The starting design is a nanobody of 113 residues that sits against an integron gene cassette protein, mainly through CDR1 and CDR2, with help from CDR3 and the framework.

Target: MQDVDQLPPVKQGLWFFAGVTTCHVHIVRHHTLYGTGDADDPPELARDREVECYYIRFDKPHTPVPWQDGGAALSLREAVFLAERRLGPVVCWAD

Starting nanobody: DVQLQASGGGSVQAGGSLRLSCVASQNGFFPEVSGWYRQVPGSQRERVALISIVITVYAGSVEGRFTISRDNAKNSIYLQMNNLKPEDSAVYYCRARDGKDYWGQGTQVTVSS

This is the structural model for those sequences.
Amino acid sequence: MQDVDQLPPVKQGLWFFAGVTTCHVHIVRHHTLYGTGDADDPPELARDREVECYYIRFDKPHTPVPWQDGGAALSLREAVFLAERRLGPVVCWAD
Amino acid sequence: DVQLQASGGGSVQAGGSLRLSCVASQNGFFPEVSGWYRQVPGSQRERVALISIVITVYAGSVEGRFTISRDNAKNSIYLQMNNLKPEDSAVYYCRARDGKDYWGQGTQVTVSS
């Protein structure tokens, strides 16, 4: 996931950990959907796939890494929906 | 920690249908891969169906009869099982992975001749 964190977000906003601590959320467009990399999975799931996708990256207090994995979607609209579901009840997007 | 709750099992005659549900305890739980596995006593757990954002994969023995689906608004996956056969009798477990591996408690499906 480091490659995604080096890219500029196509959408960014604020979310509120425990309702009070201001934290950040980014949606990053990418051309690779990373596979599971698990040999026990079917190849269709284990391999990386070249497809336009949108990664959700967010921070929160008391973590060892700057960005947490919020998942991926195949459209910006779906990525926004999922980010709001995970990080709500309030997410304030720039613009 | 995410918990998965499976439901919808029961007894049905061959040729019948059942719909299994698996609900995640966390809103916005959007795993890389989710799916259904089944186990008959004395056998290893076998993959039935998997779903990701791009594809579904089925075991050959259920293809055309079972359909996996996902509803992100309800934090749920489903398994629609049609034209059930006695060999489909098993405990069905949902599974989700997003770095961690989560399993539901299972729901019994029993198909009579």

All structures here are computed, and every reported effect rests on a prediction of the interface rather than a measurement. Numbering runs sequentially along each chain, not by an antibody scheme.

The binder's CDR1 lies along the target helix bearing L82, R85 and R86. In CDR2, I53 rests on target L33, A72, A73 and L74, while L50, I55 and V57 cover the stretch from target P42 to L45. From CDR3, R97 reaches the target's acidic loop residues D38 and D41. Each round alters the parent, the best design so far.

The first round makes S52D in CDR2, and predicted binding is stronger. Serine only grazed target L45, whereas aspartate packs against it and forms a salt bridge with target R49. The charge pairing probably outweighs the packing that binder V54 loses on R49 and L74. D52 is carried forward.

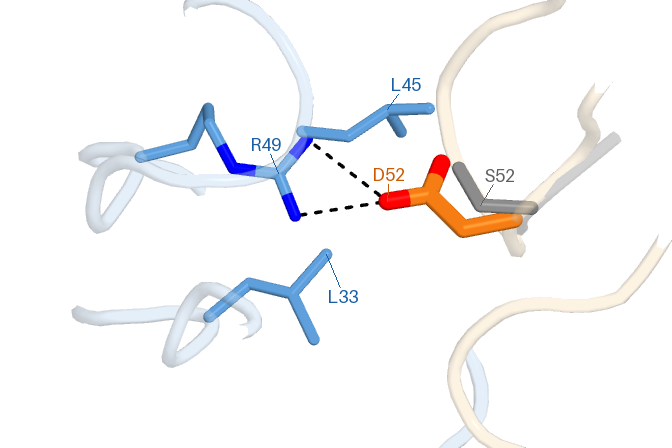
S52D beside target L33, L45 and R49, with the old side chain gray, the new one orange and target residues blue. In every panel, a dashed line is a polar contact in that particular model; some don't hold up in repeat predictions, and the text doesn't count them.

F30I, in CDR1, is predicted to boost binding. Phenylalanine lay on target L82; the smaller isoleucine keeps that contact and adds G71 on the neighboring strand, suggesting a closer fit. Elsewhere, binder Q26 gains a hydrogen bond to target R86, V33 meets L45, and R95 takes over from R97 in pairing with D41. This becomes the parent.

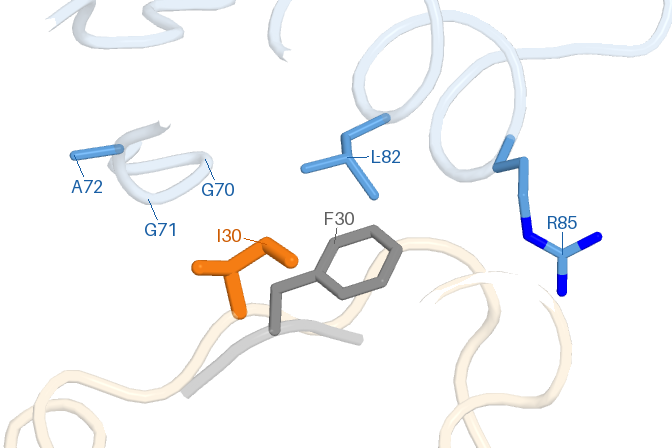
F30I with target G71, A72, L82 and R85.

With R95H in CDR3, the modelled interaction gets weaker. Histidine, shorter and mostly neutral, has no stable contact in place of the salt bridge to target D41. Binder R97 picks up D41, but apparently does not compensate.

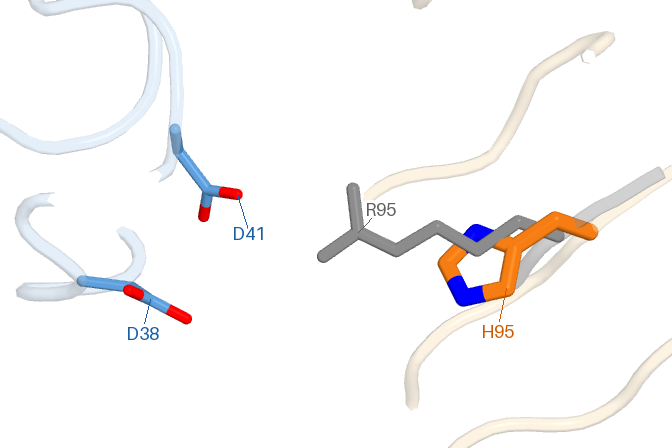
R95H with target D38 and D41.

V54D in CDR2 is predicted to diminish binding sharply. Valine lightly brushed target L33, R49, V51 and L74. Aspartate pairs with R49 and packs on L74, but a charge is probably costly in this largely hydrophobic patch, especially with binder D52 already serving R49. CDR1 also loses contacts with target R85 and G71.

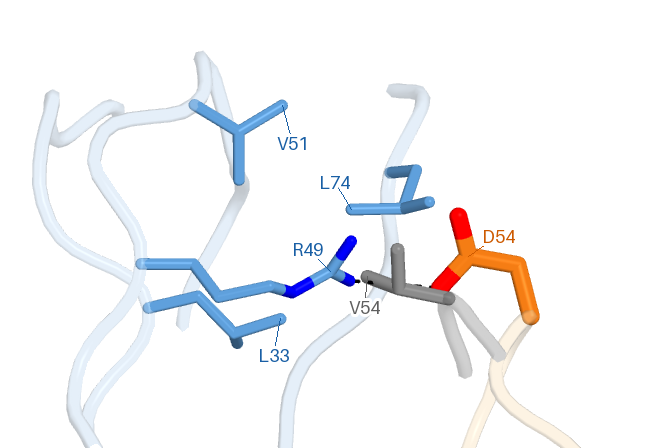
V54D among target L33, R49, V51 and L74.

The next round combines G28E and V33I in CDR1 with I55P in CDR2, and predicted binding is much weaker. In the parent, G28 skims the target's R85 helix, V33 rests on T36 and L45, and I55 on E44 and L45. The variant cannot be placed reliably, so there are no new contacts to interpret and no single substitution to blame.

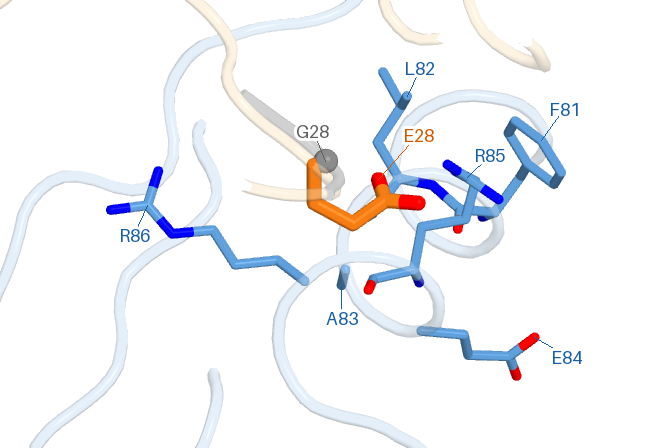
G28E, with the variant laid onto the parent's pose, near target L82, R85 and R86.

R95Y reduces predicted binding. Like histidine, tyrosine finds no lasting partner, and binder R97 again takes up target D41, while V33 leaves T36 and L45. Both results suggest that the acidic loop favors a long, positive side chain here.

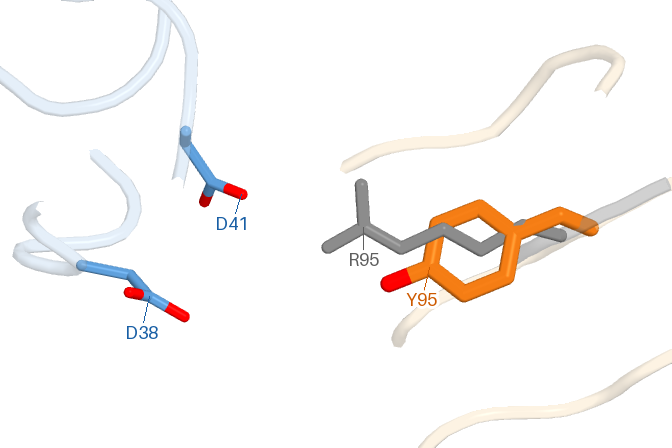
R95Y with target D38 and D41.

With G28Y, the modelled interaction gets far weaker. Tyrosine packs on target R85 and R86, which glycine hardly touched, but binder Q26 loses its bond to R86, N27 its packing on R85 and I30 its contact with G71. The ring seems to displace its neighbors.

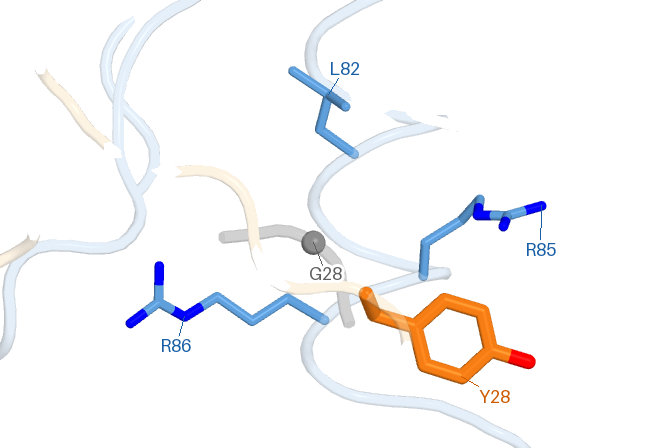
G28Y against target L82, R85 and R86.

R97I in CDR3 is predicted to diminish binding greatly. Isoleucine cannot replace arginine's salt bridge to target D38, a plausible cause, though the variant has no dependable pose to inspect.

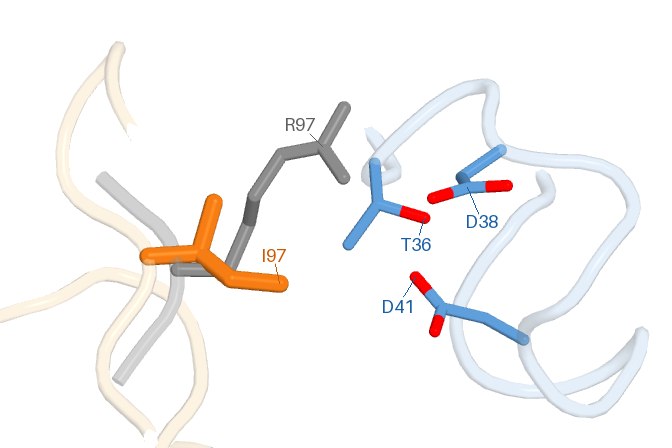
R97I near target T36, D38 and D41.

After N27T in CDR1, predicted binding is weaker. Asparagine both hydrogen-bonded to target R85 and packed against it; the shorter, branched threonine only grazes R85 and R86. Bonds from binder Q26 to R86 and framework N72 to target E78 also go, as though the grip along the helix loosens.

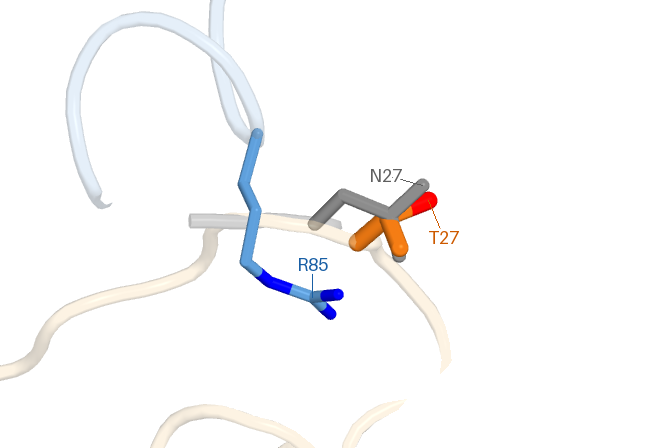
N27T beside target R85.

V57S in CDR2 leaves predicted binding essentially unchanged. Packing on target P42 and L45 gives way to a hydrogen bond with E44, apparently an even trade, and the parent keeps valine.

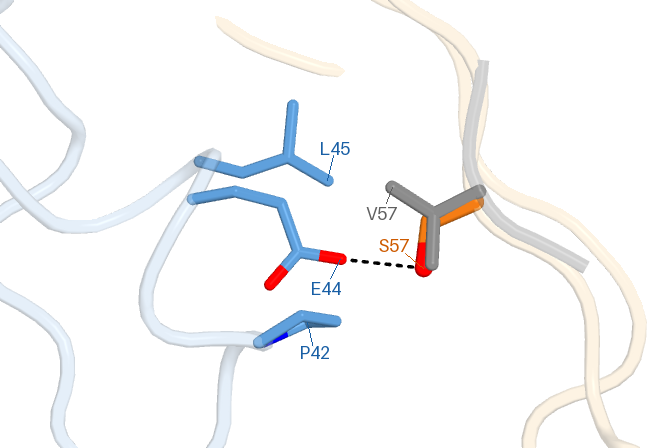
V57S with target P42, E44 and L45.

I30N, V54M and V57N come together, and predicted binding is improved. N30 retains the packing on target G71 and L82 and adds hydrogen bonds to the backbone of G70 and A72, a natural role for an amide beside a strand. The long, flexible M54 settles onto L33, R49, V51 and L74, which valine only brushed. N57 gives up L45 but keeps P42 and bonds to E44. Any of them could contribute, and all pass into the new parent.

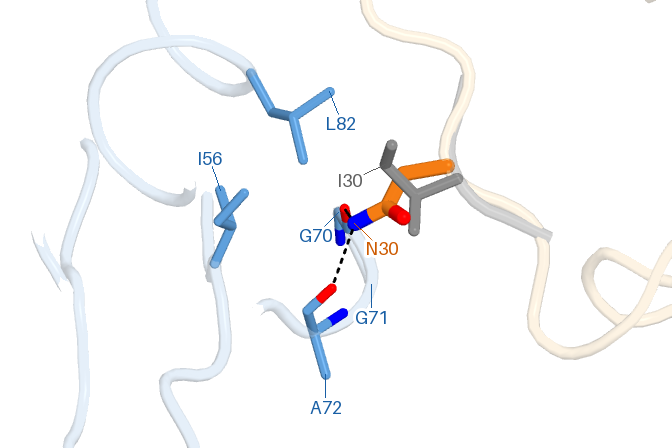
I30N with target G70, G71, A72 and L82.

With I55L in CDR2, predicted binding is about the same. Leucine packs on target E44 and L45 as isoleucine did, so the branching seems to matter little. Isoleucine stays.

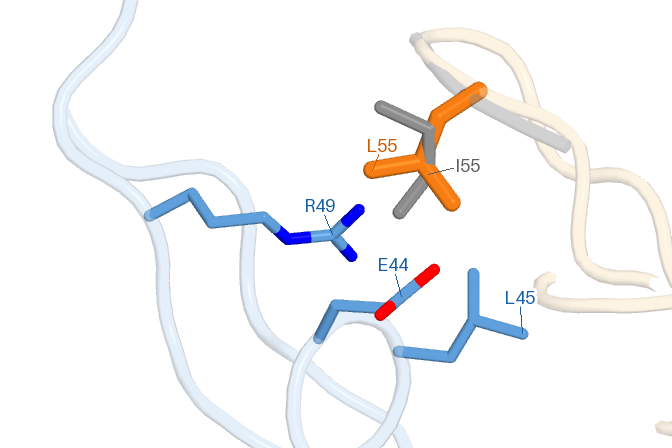
I55L with target E44, L45 and R49.

G28E, now on its own, makes the modelled interaction much weaker. An acid might seem suited to the target's arginines, and E28 does pack on R86 with a backbone hydrogen bond, where glycine made only slight contact. But no salt bridge forms, and binder Q26 and N27 lose their bonds to R86 and R85.

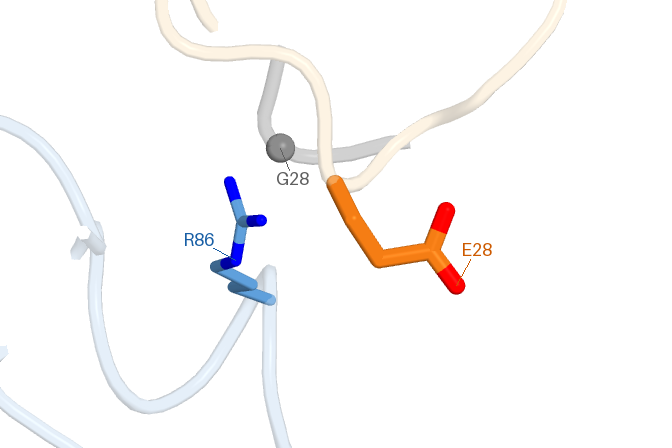
G28E beside target R86, with the parent laid onto the new pose.

G28D also lowers predicted binding steeply. The shorter acid makes the same contacts with target R86 and costs Q26 and N27 the same bonds. Since tyrosine and both acids disturb these neighbors, the loop probably needs glycine's small size or backbone freedom.

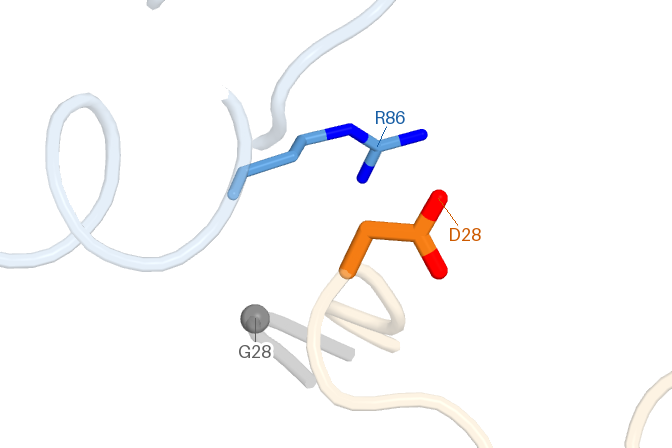
G28D beside target R86, with the parent laid onto the new pose.

For R97D, predicted binding is far weaker. The salt bridge to target D38 disappears, aspartate holds no contact, and even CDR1 loses its bonds to R85 and R86. Repulsion from the acidic loop may contribute, though the isoleucine result suggests that losing the positive charge is enough.

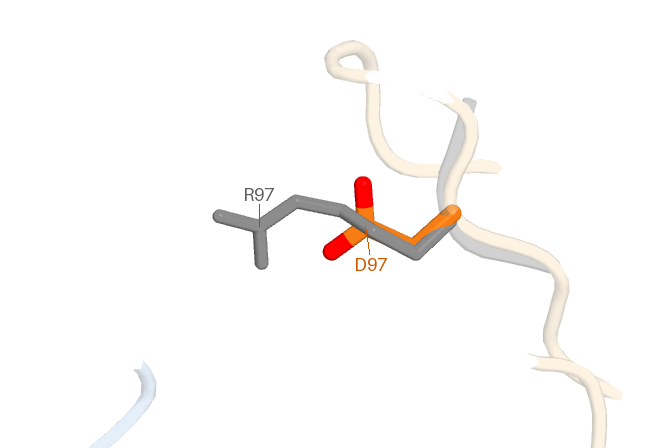
R97D with the parent laid onto the new pose and no target residue near enough to draw.

N30F restores the original residue and is predicted to diminish binding strongly. The ring lies on target L82 and R85 but cannot supply the amide's bonds to G70 and A72, and binder Q26 and N27 lose their bonds to the helix. This supports a compact residue here, without separating asparagine from isoleucine.

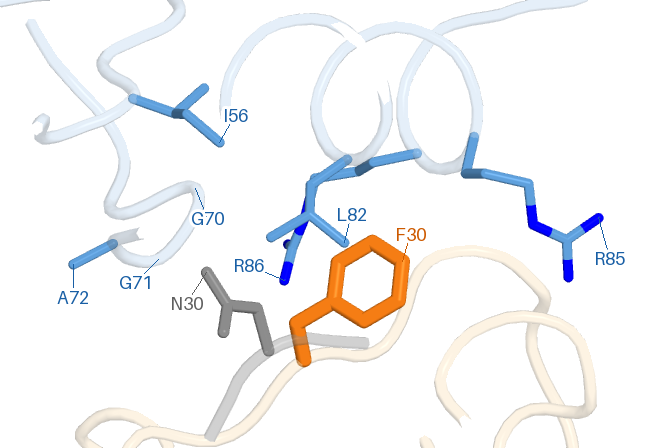
N30F among target G70, G71, A72, L82, R85 and R86.

With L50I and I55H in CDR2 and R97K in CDR3, predicted binding is reduced. I50 keeps leucine's packing on target P42 and L45. H55 still covers E44 and L45, adding hydrogen bonds to R49 and the E44 backbone. K97 pairs with D41 as well as D38, but binder R95 loses D41 and N27 its bond to R85. Those losses may outweigh the gains; which substitution is responsible is unresolved.

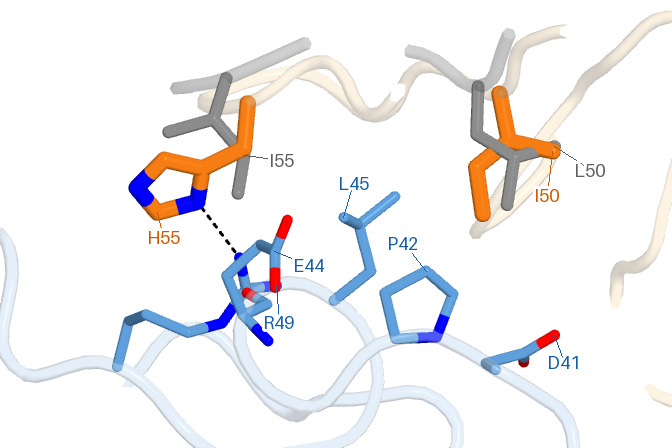
I55H and L50I with target D41, P42, E44, L45 and R49.

The best design overall is therefore the last parent, carrying F30N, S52D, V54M and V57N. Its interface is confidently modelled, and its predicted binding is far stronger than the start's.

Final nanobody: DVQLQASGGGSVQAGGSLRLSCVASQNGFNPEVSGWYRQVPGSQRERVALIDIMITNYAGSVEGRFTISRDNAKNSIYLQMNNLKPEDSAVYYCRARDGKDYWGQGTQVTVSS

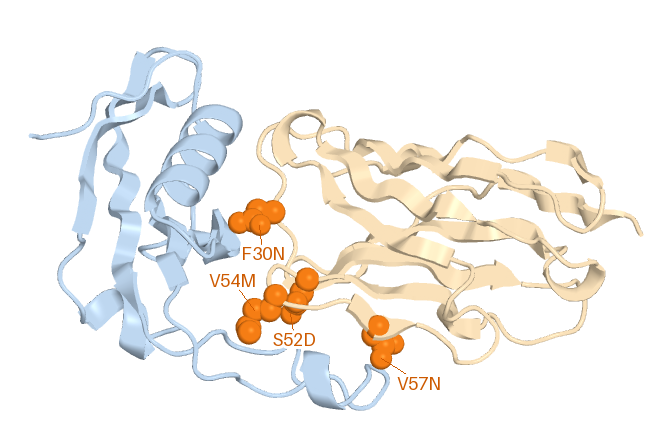
The final complex, with the target pale blue, the binder pale orange and side chains that differ from the start as orange spheres.

Against this target, the predictions favor a close-fitting, polar CDR1: Q26 and N27 bonding to target R86 and R85, glycine at 28, and a compact residue at 30, such as asparagine reaching the G70 to A72 backbone. In CDR2 they favor an acid at 52 for target R49, with hydrophobic side chains at 53 and 54 over L33 and L74, and at 50 and 55 around L45. Position 57 tolerates a small polar residue facing E44. CDR3 does best with arginines at 95 and 97 for target D41 and D38. The changes to avoid are a bulky or acidic residue at 28, threonine at 27, phenylalanine at 30, aspartate at 54 and loss of either of those CDR3 charges.